Researcher: The target is a rhodanese-like domain-containing protein from Clostridium: MSEFFNVEKMKFIDKFFYYIDYEEICEKDEYLILDLRTYKEFNYKHLENSVHFPLLDDKKSLKLEGMFENKTYFSTMIKSIFYMLPKLYTIIKKIKVYEKNNIVVLACRHARIRSRGISMIANILGSKTLVLRYGVNSILNINKKDVL

The starting minibinder is: QSKEEKLKKLEKLREFLKYMLKFELKKYEKLEEKSDGEDAEEIKEEIAEIKKSLDQLDEIYKILKKIYESQ

Structure prediction before any mutation:
């Protein structure tokens, strides 16, 4: 029951986002990939020419990823945004600056929480951001064990 | 005008998320009535998390509104 309900909630939420595949970025100029992952994750391995803006430290990142297990989806989304609040003001302002010359693509580990949350908020506030489909770790084939 | 439209979108998002949280809350409150023992305790924890999320949504909205008004 809860697994089926969570899948349906995720499909509904996907309707609020504009995704782009990494292959499309190589075909078109002027994309800027904003990598929202932690410093540890970015230093281990990141997409070429991406710009780093970490939203969370390592502890909060792990807590956020764990919140999706057996929990209500909408309350988890609200809590995740609440966790990102310390950097929210700054990231929204930076997106506005970057958009002057770039199409901004937001990226996190697996395109589940950070990139979607920031993209939703930024776009409601007037930006035109995209979410990198599948996230950085999926594109680069990074396993959990590799970043411990 | 455009500024007013964006604020209206932000208010619509807040109302949508609040509605969905209240819908989840009602669902779990009904499940609690039908449960006992360890199941009831887990459901009570989920209810508390949903109520906390309702409070956090109001705080998030206030911050988003302030960010928007400063642009």
């Amino acid at each position: 029951m809860s697994e089926f309900f969570n899948v349906e909630k995720m499909k509904f939420i996907d309707k609020f986002f504009y995704y782009i595949d990494y292959e499309e970025i190589c075909e078109k100029d002027e994309y800027l990939i904003l990598d929202l992952r932690t410093y540890k994750e970015f230093n281990y391995k990141h997409l070429e020419n991406s710009v780093h803006f970490p939203l969370l430290d390592d502890k909060k990142s792990l807590k956020l990823e764990g919140m999706f297990e057996n929990k209500t989806y909408f309350s988890t989304m609200i809590k995740s945004i609440f966790y990102m609040l310390p950097k929210l003001y700054t990231i929204i302002k930076k997106i506005k600056v970057y958009e002057k010359n770039n199409i901004v693509v937001l990226a996190c580990r697996h395109a589940r929480i950070r990139s979607r949350g920031i993209s939703m908020i930024a776009n409601i506030l007037g930006s035109k951001t995209l979410v990198l489909r599948y996230g950085v770790n999926s594109i680069l084939n990074i396993n959990k064990k590799d970043v411990l | 005008q455009s500024k007013e439209e964006k604020l209206k979108k932000l208010e619509k998002l807040r109302e949508f998320l609040k509605y969905m949280l209240k819908f989840e809350l009602k669902k779990y409150e009904k499940l609690e009535e039908k449960s006992d023992g360890e199941d009831a305790e887990e459901i009570k924890e989920e209810i508390a998390e949903i109520k906390k999320s309702l409070d956090q949504l109001d705080e998030i909205y206030k911050i988003l509104k302030k960010i928007y008004e400063s642009q």

Modeller: All structures and binding outcomes here are computed, and none has been tested by experiment.

Researcher: Could methionine in place of the binder's Phe16, histidine for Tyr28 and alanine for Ser70 weaken the interaction?

Modeller: Yes, it likely weakens, and no reliable complex is predicted. In helix 1, Phe16 rests on target Phe12 and Tyr28 on target Thr72, while Ser70 in helix 2 only grazes the target. Losing either ring could matter. The starting design remains the baseline, our best so far.

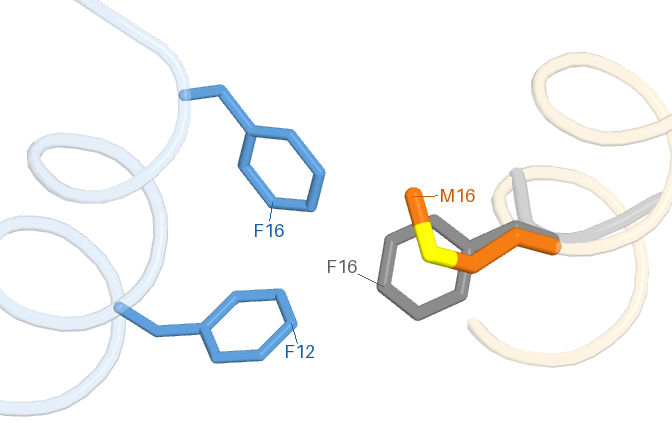
Methionine for binder Phe16, overlaid on the earlier pose near target Phe12 and Phe16, with the old side chain gray, the new orange and the target blue. Throughout, dashed lines are the polar contacts of just the one model drawn; the text counts only contacts that most of the models share.

Researcher: Does tyrosine in place of Glu24, with alanine for Gln56 and valine for Ser70, bring stronger binding?

Modeller: No, predicted binding weakens and the pose becomes uncertain. Glu24 hydrogen-bonds to the backbone of target Phe74, which a bulky ring may be unable to do. Alanine also shortens the side chain that meets target Phe82.

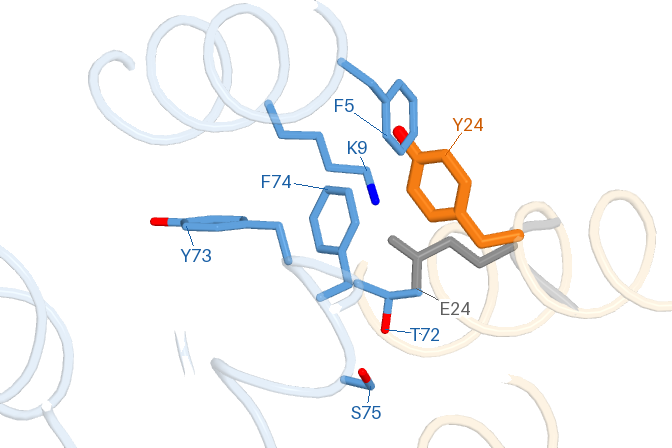
Tyrosine for Glu24, overlaid on the earlier pose near target Thr72 and Phe74.

Researcher: How does alanine in place of Ile50 stack up against the baseline?

Modeller: Behind it in predicted binding, with no dependable placement. Ile50, in helix 2, leans on target Thr72, and a methyl group is probably too short to do so.

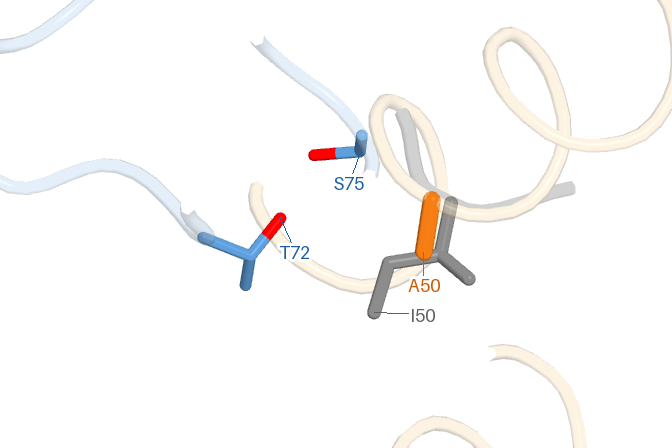
Alanine for Ile50, overlaid on the earlier pose near target Thr72 and Ser75.

Researcher: Could tryptophan in place of Leu13 and alanine for Leu64 weaken the interaction?

Modeller: Yes, probably, and the complex is unresolved. Leu13 meets target Met120 and Ile124, and Leu64 meets target Ile121. One change may crowd this hydrophobic patch while the other leaves a gap.

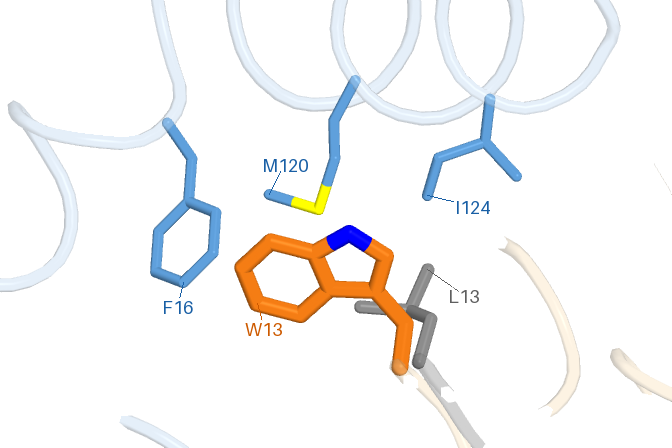
Tryptophan for Leu13, overlaid on the earlier pose near target Met120 and Ile124.

Researcher: Does arginine in place of the binder's Phe16, with serine for Ile60, strengthen binding?

Modeller: No, weaker binding is expected, without a settled pose. Ile60 sits among target Ile78, Ile81, Phe82 and Leu85. Both changes put polar groups against greasy surfaces, where they likely find little to replace water.

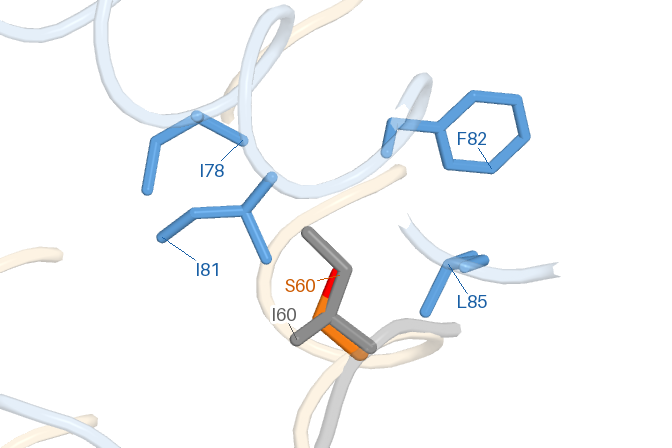
Serine for Ile60, overlaid on the earlier pose near target Ile78, Ile81, Phe82 and Leu85.

Researcher: How does glutamate in place of the binder's Lys9, with aspartate for both Glu24 and Glu46, compare?

Modeller: It trails in predicted binding, and its placement is unreliable. Lys9 and Glu46 only skim the target, so suspicion falls on position 24, where the shorter aspartate may not reach the target backbone.

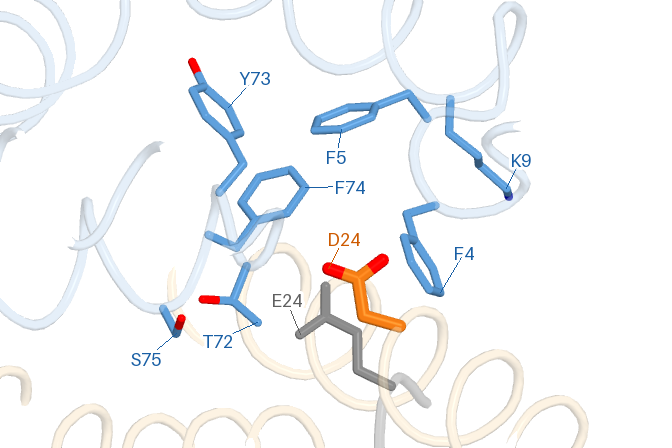
Aspartate for Glu24, near target Thr72, Tyr73 and Phe74.

Researcher: Could alanine in place of Leu13, proline for Glu24 and glutamine for Ile60 weaken the interaction?

Modeller: Yes, it likely does, and no clear binding mode emerges. Alanine and glutamine give up hydrophobic packing, while proline removes the hydrogen-bonding carboxylate and may kink helix 1.

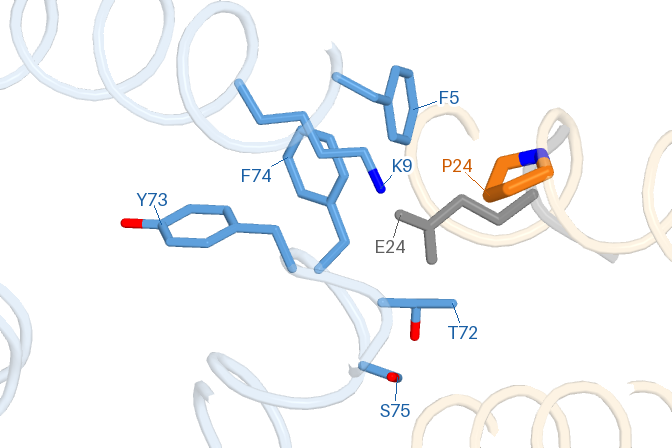
Proline for Glu24, overlaid on the earlier pose near target Thr72 and Phe74.

Researcher: Does asparagine in place of Leu13, with glycine for Glu24 and arginine for Tyr68, bind more strongly?

Modeller: No, modelled binding weakens and the pose is doubtful. Glycine has no side chain to offer, while asparagine and arginine probably suit target Ile124 and Leu125 less well than the residues they replace.

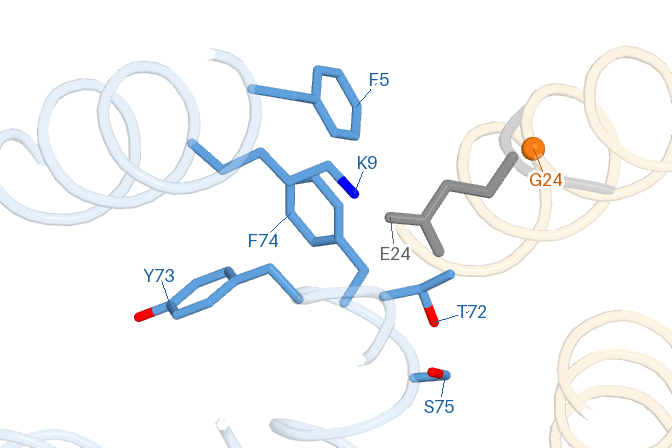
Glycine for Glu24, overlaid on the earlier pose near target Thr72 and Phe74.

Researcher: How does leucine in place of Glu24 fare by itself?

Modeller: It falls behind in predicted binding, with no trustworthy pose. Leucine is similar in size but its side chain cannot hydrogen-bond, which suggests that the carboxylate's hold on the target backbone matters.

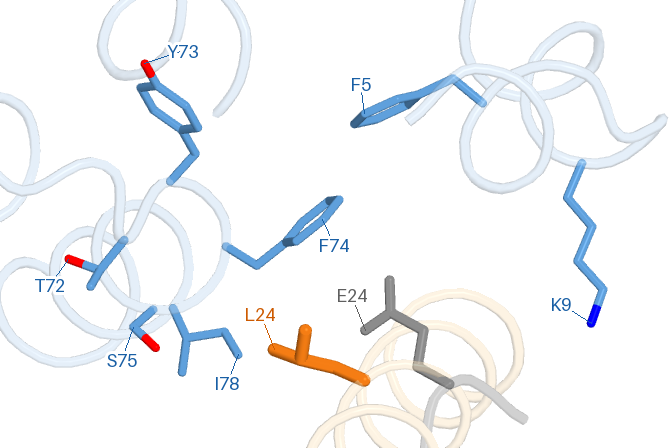
Leucine for Glu24, near target Thr72, Phe74 and Ser75.

Researcher: Could phenylalanine in place of the binder's Lys9, serine for Tyr28 and tryptophan for Ser70 weaken the interaction?

Modeller: Yes, that is expected, and the docking is uncertain. Rings at marginal positions may not repay the loss of Tyr28 against target Thr72, though the effects cannot be separated.

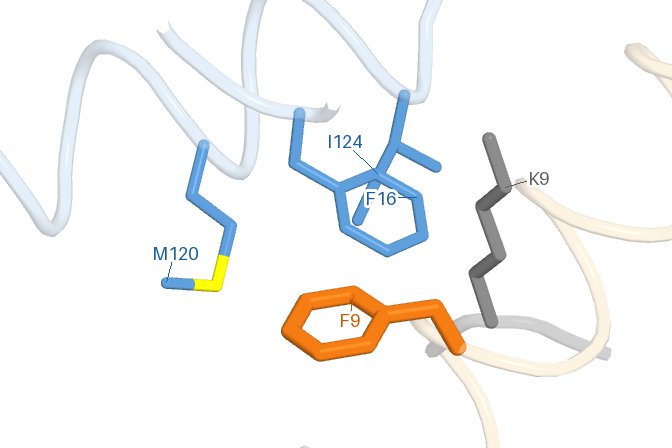
Phenylalanine for binder Lys9, near target Phe16, Met120 and Ile124.

Researcher: Does glutamine in place of Glu49 bring stronger binding?

Modeller: No, predicted binding weakens and the complex is poorly defined. Glu49, in helix 2, forms a salt bridge with target Lys79. Glutamine keeps the shape without the charge, so the charge appears to count.

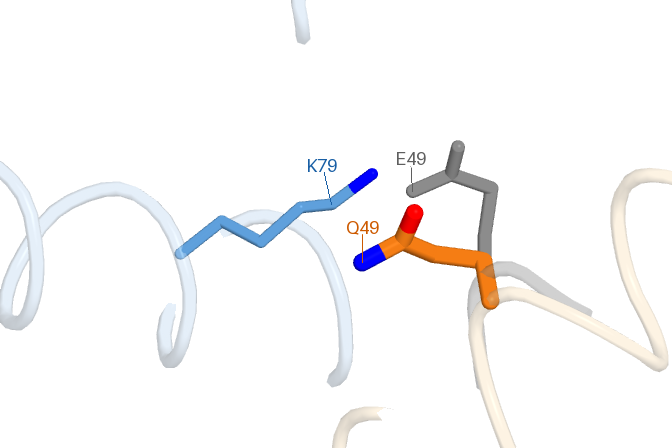
Glutamine for Glu49, overlaid on the earlier pose near target Lys79.

Researcher: How does phenylalanine in place of Leu17 stack up?

Modeller: Far ahead in predicted binding, and it becomes the baseline. From helix 1, leucine packs only against target Ile78, whereas the ring also reaches target Phe74, Met77 and Met120. Binder Phe16 gains contact with target Phe74 too. The ring seems to fill a hydrophobic hollow that leucine leaves partly empty.

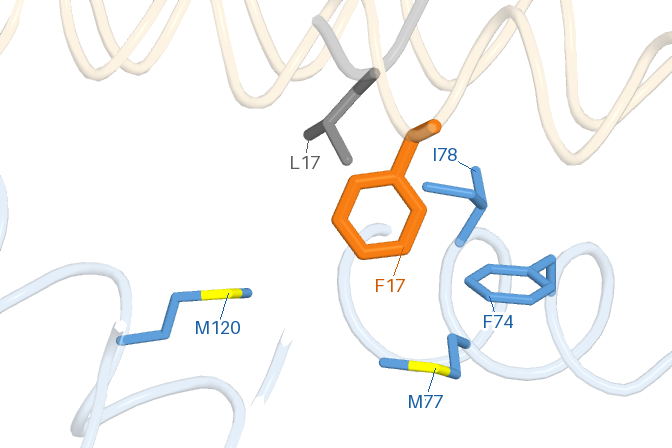
Phenylalanine for Leu17, near target Phe74, Met77, Ile78 and Met120.

Researcher: Could isoleucine in place of both Leu13 and Leu57, with serine for Glu46, weaken the interaction?

Modeller: Yes, it likely weakens. Ile13 loses target Met120, and Ser46 lacks the hydrogen bond that Glu46 makes to target Thr72 in this baseline. Ile57 still meets target Ile78. Binder Glu49 gains a salt bridge with target Lys63, but binder Lys52 nears the like-charged target Lys79.

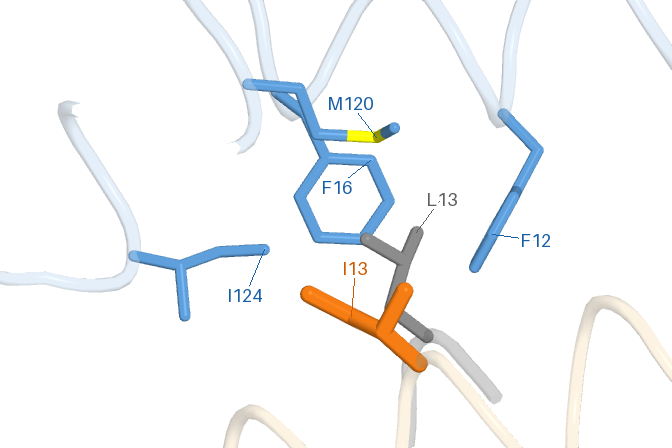
Isoleucine for Leu13, near target Phe16, Met120 and Ile124.

Researcher: Does lysine in place of Glu49, with alanine for Ile50, strengthen binding?

Modeller: No, it is predicted to weaken. Lys49 lies against target Ser75 with no salt bridge to target Lys79, and Ala50 loses target Thr72. Both losses echo the earlier single changes at these positions.

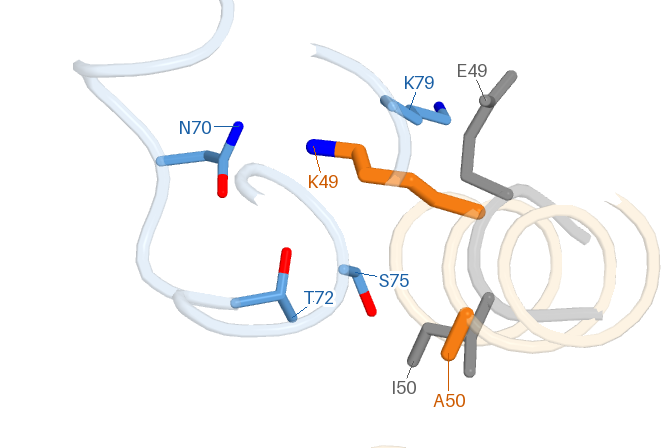
Lysine for Glu49 and alanine for Ile50, near target Thr72, Ser75 and Lys79.

Researcher: How does isoleucine in place of Leu21, with threonine for Ile63, compare?

Modeller: It is ahead in predicted binding, and both changes carry forward. Ile21 keeps target Phe74 and Ser75 and adds Ile78, while Thr63 still touches target Leu85. Snugger packing may outweigh a lost hydrogen bond from binder Ser53 to the target Ser75 backbone, but neither change is isolated.

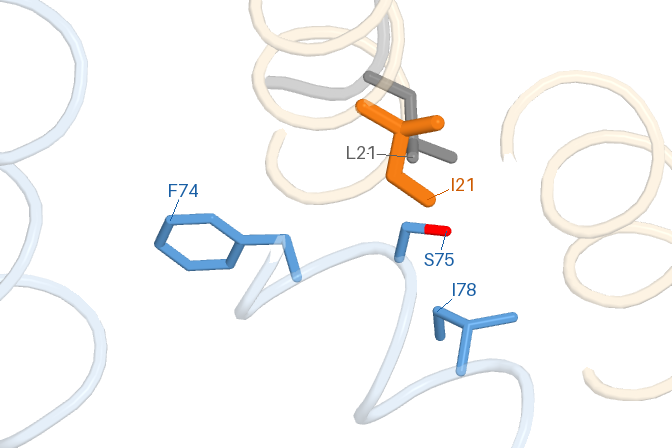
Isoleucine for Leu21, near target Phe74, Ser75 and Ile78.

Researcher: Could phenylalanine in place of Lys27, aspartate for Glu46 and valine for Leu57 weaken the interaction?

Modeller: Yes, probably. Lys27 lies along target Lys71, whereas the ring finds no lasting partner. Val57 keeps target Ile78, and Asp46 only brushes target Asn70. Binder Ile21, Glu24 and Tyr28 all lose some packing, suggesting that helix 1 sits less closely.

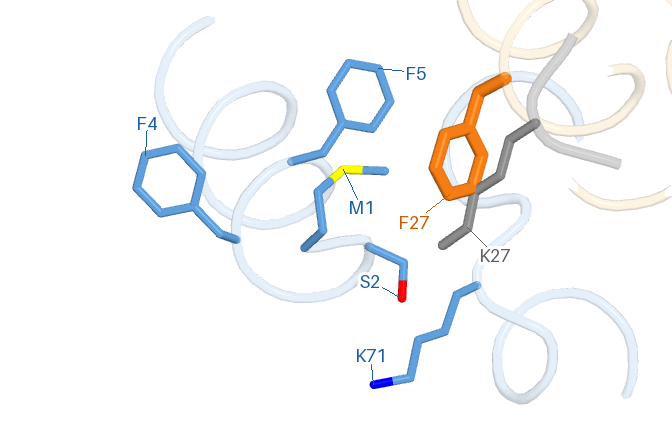
Phenylalanine for Lys27, near target Phe4 and Lys71.

Researcher: Does glutamate in place of Lys27, with valine for Ile60 and isoleucine for Tyr68, bring stronger binding?

Modeller: Yes, stronger binding is predicted, making this the baseline. Val60 stays hydrophobic, keeping target Ile81 and Phe82 and trading Ile78 for Leu85. Ile68 retains target Leu125, whose backbone gains a hydrogen bond from binder Gln71. Glu27 meets target Phe4, though near the like-charged target Glu3, and binder Leu10 and Leu13 lose target Ile124. These mixed contacts don't single out a cause.

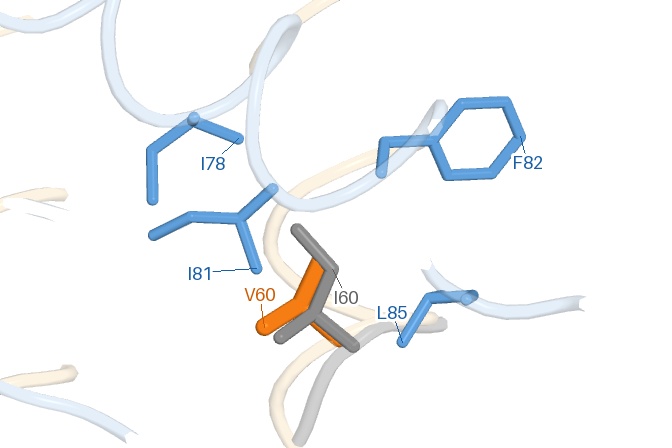
Valine for Ile60, near target Ile78, Ile81, Phe82 and Leu85.

Researcher: How does tryptophan in place of Phe23, with valine for Gln56 and arginine for Ile68, stack up?

Modeller: Far behind in predicted binding. Position 23 moves from target Phe4 to Asn6. Val56 keeps target Phe82 and adds Ile78, but loses the hydrogen bond to target Lys79, which also stops packing against binder Glu49. Arg68 sets a charged side chain against target Leu125, and binder Val60 shifts from target Leu85 to Ile78. The looser hold on Lys79 may be part of the cost.

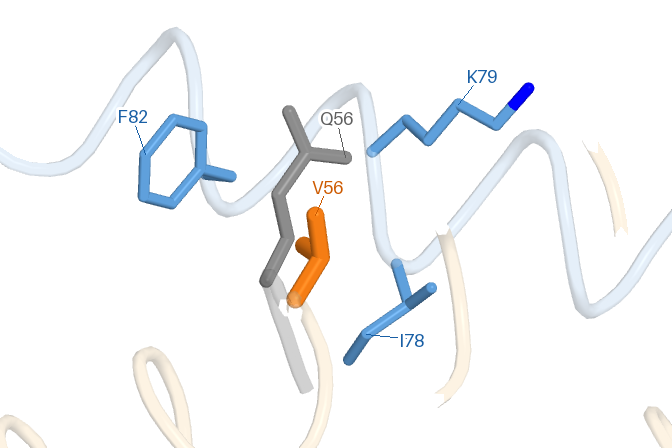
Valine for Gln56, near target Ile78, Lys79 and Phe82.

Researcher: Which design is best overall?

Modeller: The one carrying Phe17, Ile21, Glu27, Val60, Thr63 and Ile68. Its predicted binding is far better than the start's, and its modelled interface is confident: QSKEEKLKKLEKLREFFKYMIKFELKEYEKLEEKSDGEDAEEIKEEIAEIKKSLDQLDEVYKTLKKIIESQ

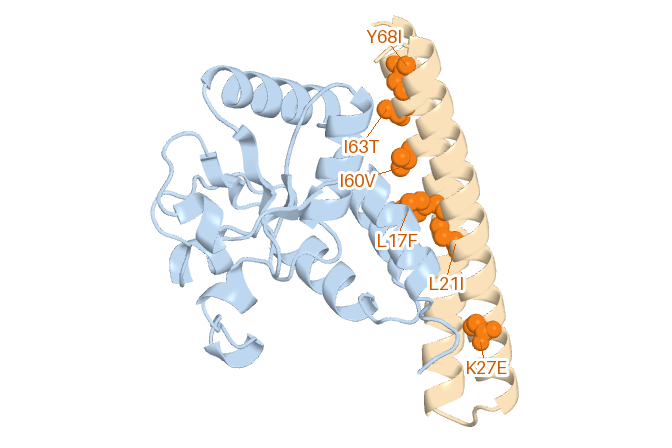
The final complex, with the target pale blue, the binder pale orange and side chains that differ from the start as orange spheres.

Researcher: What does this target want from a binder?

Modeller: The predictions favor a hydrophobic core with polar anchors beside it. The clearest gain comes from an aromatic ring at binder position 17, among target Phe74, Met77, Ile78 and Met120. Around it, the best design has leucine at 13, phenylalanine at 16 and branched hydrophobic residues at 21, 50, 57, 60, 64 and 68, though most of that evidence comes from combined changes.

The favored anchors are binder Glu24, hydrogen-bonded to the backbone of target Tyr73 through Ser75, and binder Glu49, paired with target Lys79 and perhaps helped by binder Gln56. The predictions discourage replacing either glutamate, shrinking Ile50 to alanine, or putting polar side chains at 13 and 60 or arginine at 16 and 68. Added bulk seems to pay only where there is hydrophobic space to fill.